# Tuning a minibinder against the putative toxin Y4kP

The target is Y4kP, a putative bacterial toxin; the sequence used here may represent one domain of it.

Target sequence: MSRKRIRWTLRALRRLDEIGAYIEKDDPDAAARVVARIGTAVDALAEYPASGRPGRIKSTRELVLADIPYIIPYRISRDVEILTVMHAHQQWPQVL

Starting minibinder, 63 residues in three helices: KIKKWLLELLKMMLKKLLAALEYDEEYAEFAGEVIKRAGMTKKQAKEYKKATKKEFDELMARR

The site spans two helical stretches of the target, L10 to E24 and A31 to D43, along with the strand from I6 to W8 and nearby loops. It mixes hydrophobic side chains with acidic and basic ones.

All structures and binding outcomes described here are computed, and none is measured. Each trial mutates the incumbent, the best design so far, and is judged against it.

## Trial 1: K3->R and L6->F

Binder K3 lies against target E24 and forms a salt bridge with it, while binder L6 only grazes target D17.

The pair is predicted to weaken binding, so the starting design stays. The variant cannot be placed reliably on the target, which leaves the cause unclear.

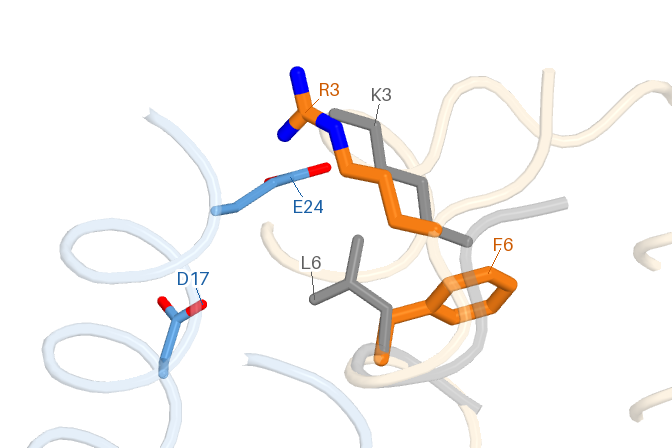
K3->R and L6->F near target D17 and E24, with old side chains in gray, new ones in orange and target residues in blue. Only one of the repeated predictions is pictured each time, with dashes for its possible hydrogen bonds; a bond that most other predictions lack is treated as absent in the text.

## Trial 2: K3->E and L59->M

This trial reverses the charge of binder K3, the partner of target E24. It also replaces L59, in the binder's third helix, which brushes target R3.

The variant scores below the incumbent and is dropped. Its binding geometry is uncertain. A glutamate might repel target E24, but that effect cannot be separated from the methionine's.

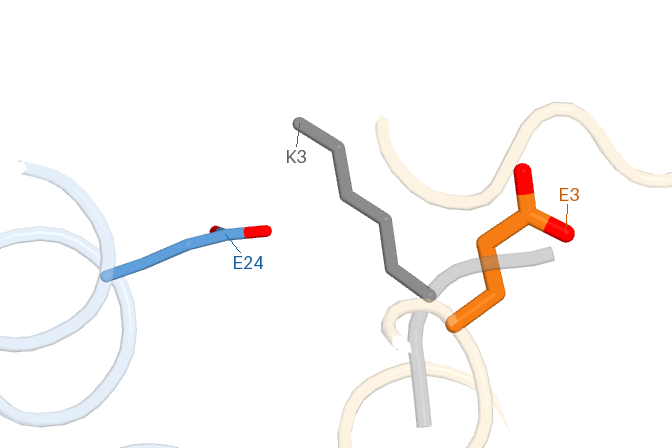
K3->E beside target E24.

## Trial 3: W5->A

W5, in the binder's first helix, rests on target D17, G20, A21, E24, A31, A32 and V35, and hydrogen-bonds to E24.

Predicted binding is weaker with alanine, and tryptophan stays. No dependable pose emerges. The target's small glycine and alanine residues probably leave a hollow that a broad ring can cover and a methyl group cannot.

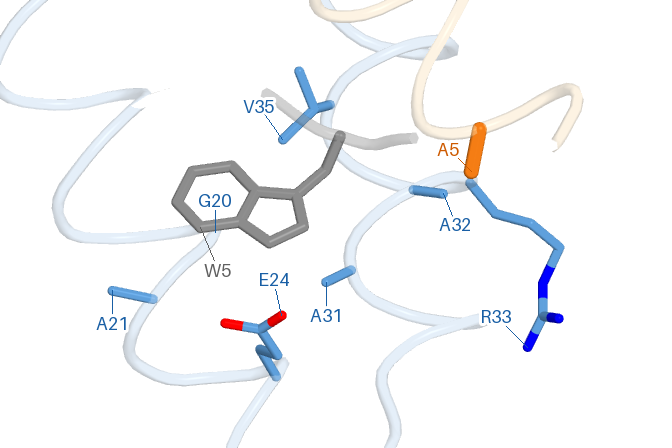
W5->A laid onto the earlier design's pose, among target residues including G20, A21, E24 and V35.

## Trial 4: K16->T

K16, also in the binder's first helix, hydrogen-bonds to the backbone of target W8 and sits near the similarly charged target R7.

Threonine is predicted to strengthen binding and joins the incumbent. It keeps the backbone hydrogen bond and settles against target R7. The likely benefit is that charge repulsion disappears while the link to the strand survives.

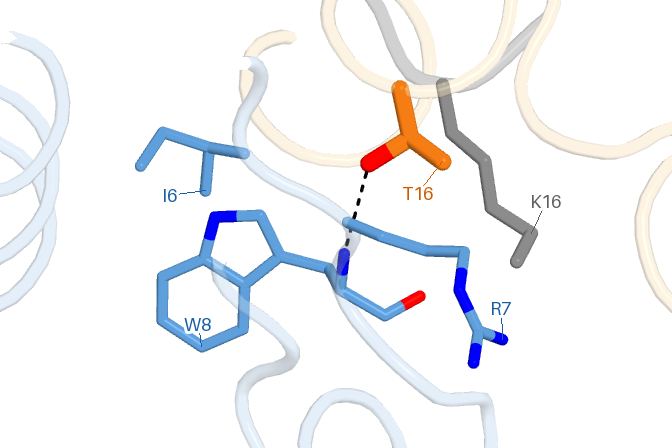
K16->T beside target I6, R7 and W8.

## Trial 5: E26->L and R62->I

E26, in the binder's second helix, leans on target L10. R62, in the binder's tail, lies near another positive charge, target R3.

The double mutant scores far below the incumbent and is discarded. Both mutations trade a charge for a hydrophobic group, but without a trustworthy pose the contacts cannot explain the loss.

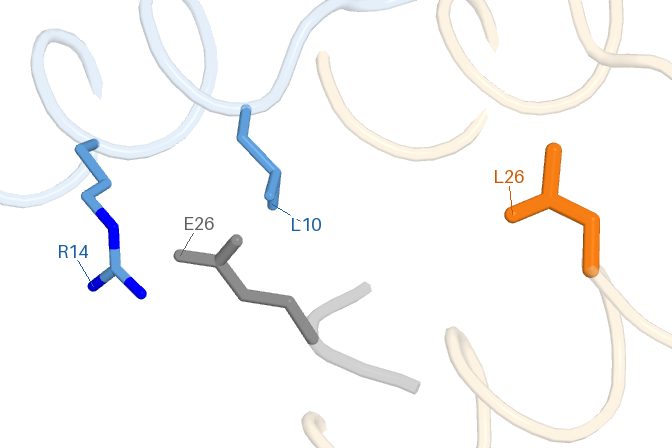
E26->L laid onto the earlier design's pose, with target L10 and R14.

## Trial 6: K4->M and Y27->I

Binder K4 makes only glancing contact with target A32. Y27, in the binder's second helix, meets target L10 and L13 and hydrogen-bonds to the backbone of target W8.

Predicted binding is much stronger, and both mutations are carried forward. Binder M4 still just skims target A32. Binder I27 contacts target L13 without the hydrogen bond, and binder M12 loses its contact with that leucine. A compact aliphatic group may suit this patch, but the contacts do not explain so large a gain, and neither mutation can take sole credit.

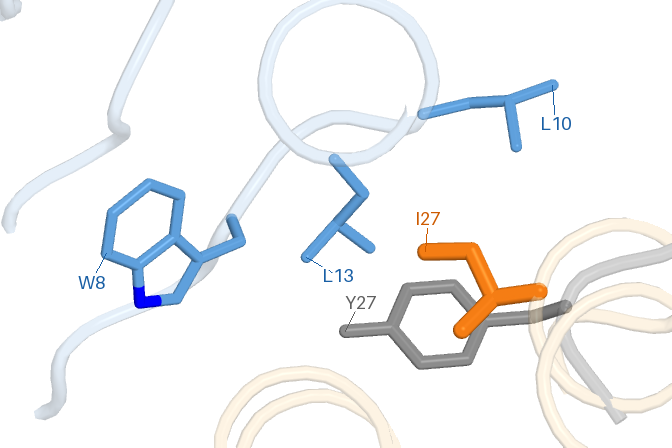
Y27->I with target W8, L10 and L13.

## Trial 7: F30->D

F30, in the binder's second helix, spreads across target L10, L13, R14 and D17.

Aspartate is predicted to be damaging and is not kept. It forms a salt bridge with target R14 but gives up the ring's packing. One ion pair apparently cannot replace that coverage, and the acidic target D17 may be an unfavorable neighbor.

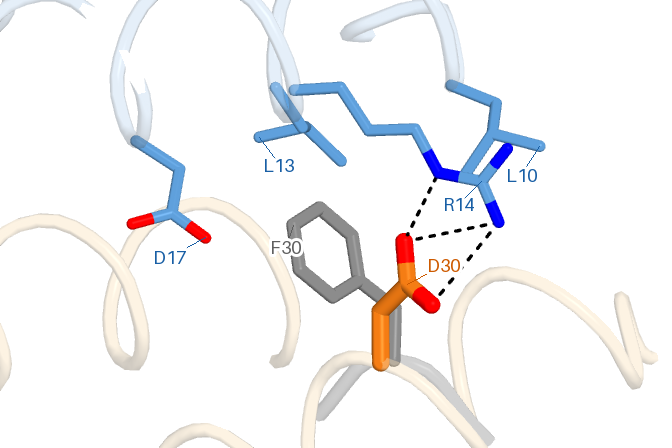
F30->D facing target L10, L13, R14 and D17.

## Trial 8: W5->Q and R37->K

Binder W5 covers the surface around target G20 and hydrogen-bonds to target E24. R37, in the binder's second helix, forms a salt bridge with target D17.

By the score, this variant is far inferior, and the incumbent stands. Its placement is unresolved. Glutamine can donate a hydrogen bond but lacks an aromatic face, so lost packing is a plausible cause, though the lysine may also contribute.

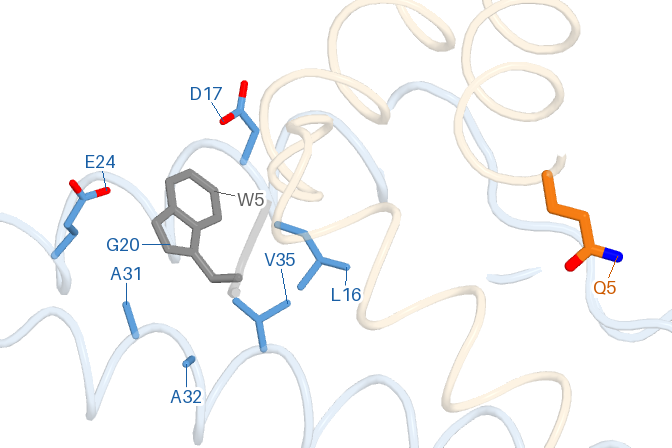
W5->Q laid onto the earlier design's pose, near target residues including D17, G20, E24 and V35.

## Trial 9: K3->Y and I27->M

Binder K3 pairs with the charge of target E24, and binder I27 sits against target L13.

Together the mutations are predicted to weaken binding, so neither is adopted. Binder Y3 touches and hydrogen-bonds to target E24, while binder M27 reaches target L10 and L13. Binder M12 regains target L13, but binder K15 loses its salt bridge to target D43. The added hydrophobic contact may fail to offset the lost ion pairs.

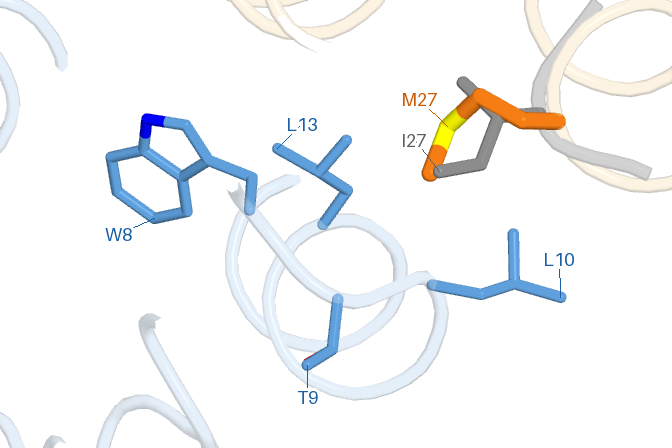
I27->M with target W8, T9, L10 and L13.

## Trial 10: A19->W and R63->Y

Binder A19 nestles against target R5 and hydrogen-bonds to it through its own backbone. The binder's terminal R63 has no lasting contact with the target.

The variant scores below the incumbent and is set aside. Binder W19 still touches target R5 but loses the hydrogen bond, and binder Y63 only brushes target R3 and E47. The bulky tryptophan may prevent a close backbone approach, although it is not tested alone.

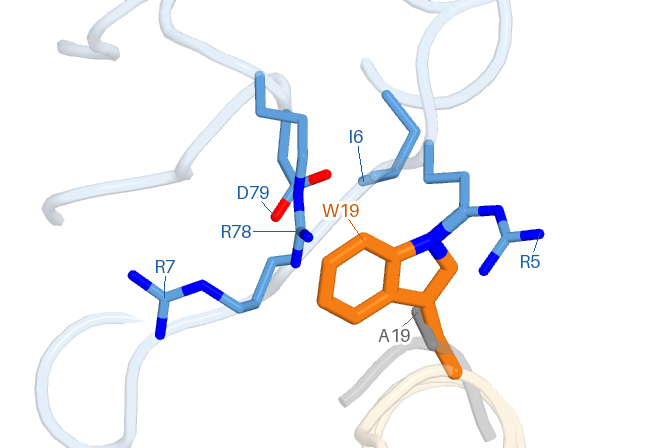
A19->W near target R5, I6, R7, R78 and D79.

## Trial 11: R62->E

This mutation reverses the charge of binder R62, which lies close to the positive target R3.

The change is predicted to be tolerated, with no clear gain, so arginine remains. Binder E62 makes only faint contact with target M1 and S2. Relieving repulsion may matter little in a tail that can probably move away.

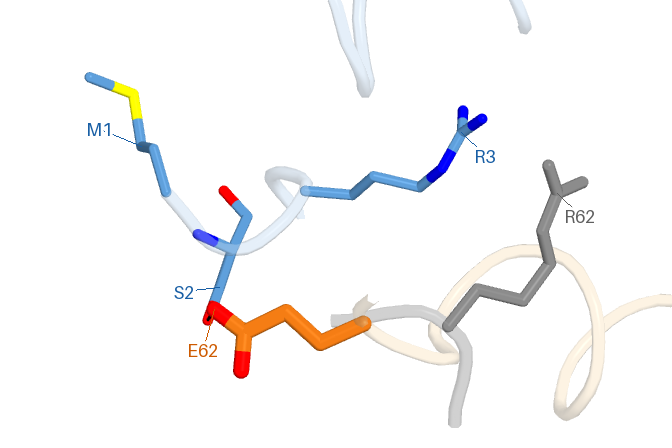
R62->E near target M1, S2 and R3.

## Trial 12: K3->H and R37->K

Both binder residues form salt bridges, K3 with target E24 and R37 with target D17.

Predicted binding is weaker, leaving the incumbent in place. Binder H3 lies against target E24 with a hydrogen bond instead of the ion pair, and binder K37 retains the bridge to target D17. The cost could come from histidine's largely neutral ring, lysine's shorter reach, or both.

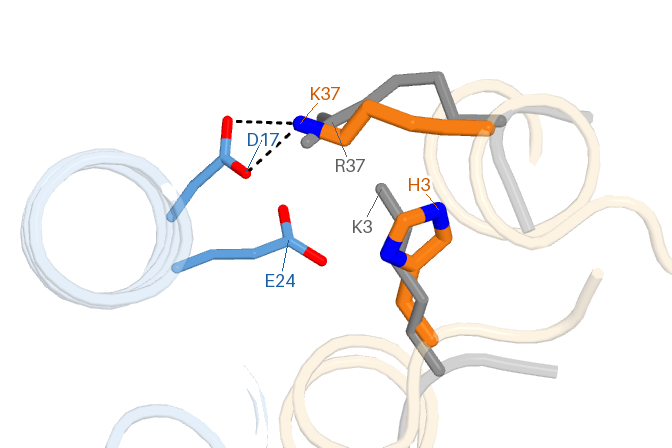
K3->H and R37->K with target D17 and E24.

## Trial 13: R37->N

Here binder R37, the salt-bridge partner of target D17, changes alone to a short, neutral residue.

The mutation is predicted to be severely damaging and is rejected. Asparagine finds no stable contact, and the binder shifts. Binder A19 loses its hydrogen bond to target R5, and binder R62 moves away from target R3. This suggests that the long, positive side chain helps position the whole binder.

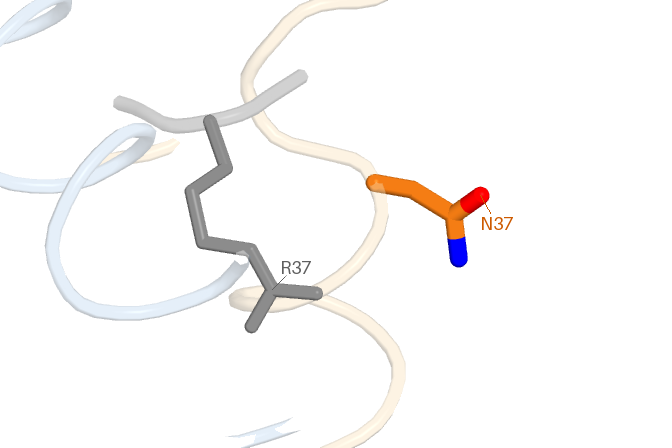
R37->N with the old binder laid onto the new pose and no target residue close enough to be drawn.

## Trial 14: W5->Y

Binder W5 occupies the hollow lined by target D17, G20, A21, E24, A31 and V35, donating a hydrogen bond to E24.

Tyrosine scores about level with the incumbent, which keeps tryptophan. The new ring covers the same residues and hydrogen-bonds to target D17. Binder M12 gains contact with target G39, while binder K3 loses its salt bridge. Set beside the alanine result, this suggests that aromatic coverage matters more than the particular hydrogen bond.

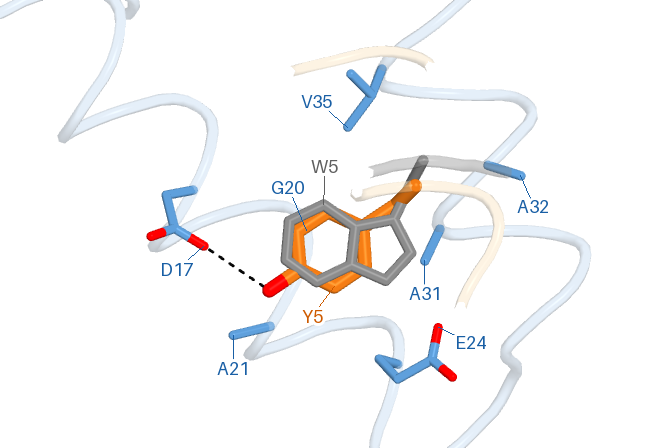
W5->Y among target residues including D17, G20, E24 and V35.

## Trial 15: M13->F

M13, in the binder's first helix, rests against target L13.

Phenylalanine is predicted to weaken binding greatly, so methionine stays. The ring still touches target L13, and binder M12 gains target G39, but binder L9 and F30 both lose contact with the leucine. A rigid ring probably crowds neighbors that flexible methionine accommodates.

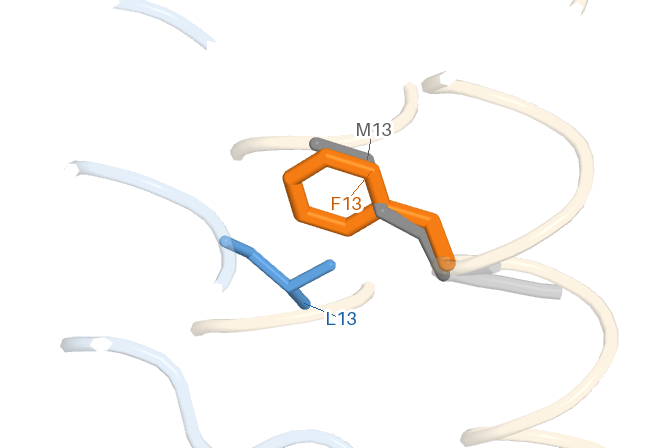
M13->F against target L13.

## Trial 16: W5->Y and L59->E

Binder W5 lies in the hollow around target G20, and binder L59 lightly touches target R3.

Predicted binding is essentially unchanged, and the incumbent is retained. Binder Y5 again fills the hollow and hydrogen-bonds to target D17, while binder E59 has no consistent partner. Binder L21 gains contact with target R78, but binder K3 and K15 lose their salt bridges and binder A19 its packing against target R5. Those interactions appear dispensable or compensated here.

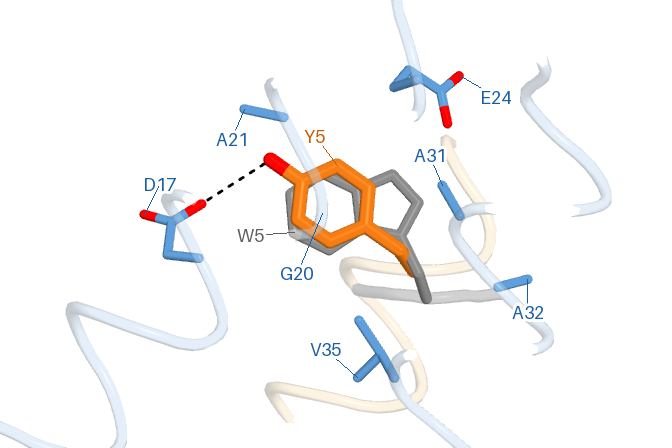
W5->Y with target residues including D17, A21, E24 and A31.

## Trial 17: E26->L

Binder E26, which leans on target L10, is now mutated by itself.

The variant scores about the same as the incumbent and is not adopted. Leucine keeps the same contact, so the charge seems unnecessary. The large loss in trial 5 may therefore reflect R62->I or the combination, though the incumbent has changed since then.

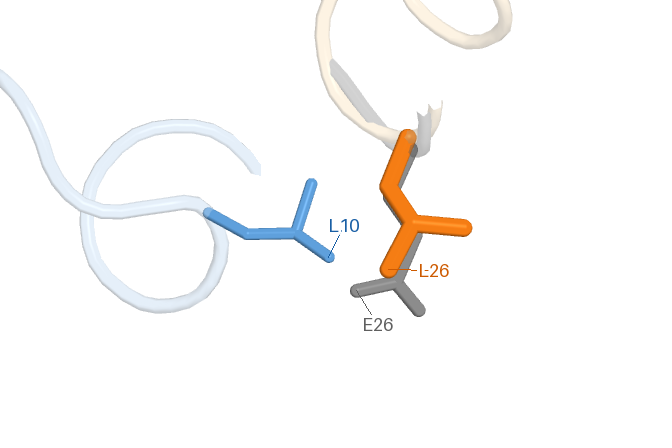
E26->L beside target L10.

## Trial 18: M12->I and L21->D

M12, in the binder's first helix, contacts target W8, L16 and V35. Binder L21, in the following loop, only grazes target R5.

The pair is predicted to be advantageous and enters the incumbent. Binder I12 fits against target W8 and G39, and binder D21 forms salt bridges with target R5 and R78. Binder L9 loses contact with target L13. Matching an acid to the arginines is a plausible source of the gain, but neither mutation is isolated.

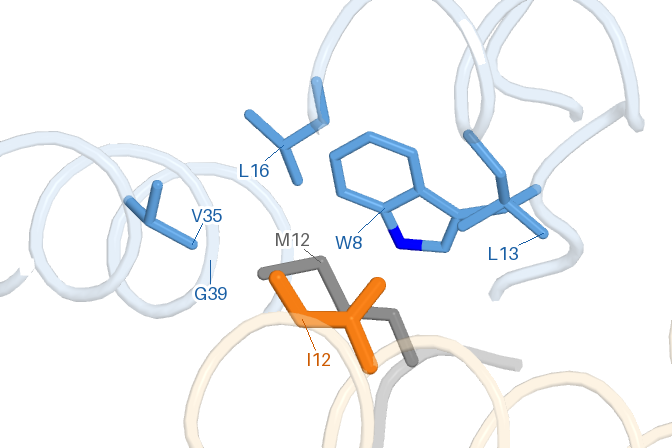
M12->I with target W8, L13, L16, V35 and G39.

## The best design

Final sequence: KIKMWLLELLKIMLKTLLAADEYDEEIAEFAGEVIKRAGMTKKQAKEYKKATKKEFDELMARR

This design carries K4->M, M12->I, K16->T, L21->D and Y27->I. It scores far above the start, and its interface is predicted with confidence.

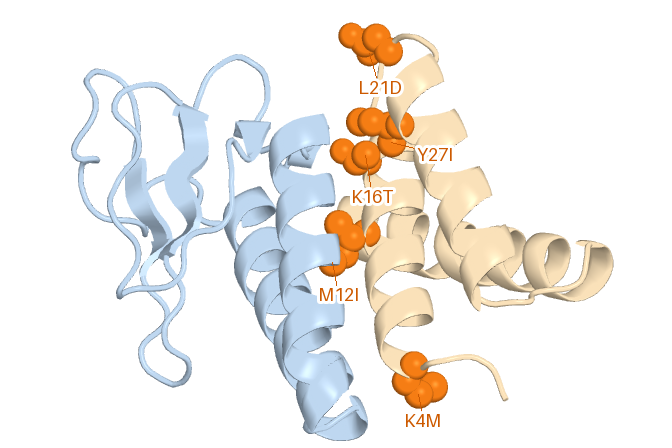
The final complex, with the target in pale blue, the binder in pale orange and side chains that differ from the start as orange spheres.

## What this target wants from a binder

The predictions favor a hydrophobic center carried by the binder's first two helices. Binder position 5 suits tryptophan or tyrosine, covering the hollow around target G20. Around target L10 and L13, the favored binder residues are a flexible M13, an aromatic F30 and a compact I27, with I12 nearby against target W8. Support for I27 comes jointly with M4, and support for I12 jointly with D21.

Around that center, the predictions favor matched polar chemistry. Binder R37 pairs with target D17, and binder D21 with target R5 and R78. Small, neutral residues at binder positions 16 and 19 allow hydrogen bonds to target W8 and R5. Binder K3 and K15 complement target E24 and D43, although their salt bridges can be lost without a predicted penalty. Binder positions 26 and 62 each tolerate a change on their own.

The predictions argue against stripping the rings from binder positions 5 and 30, crowding position 13, putting a short, neutral residue at 37, or placing a positive charge beside target R7. More tentatively, they also disfavor bulk at binder position 19 and replacing binder K3.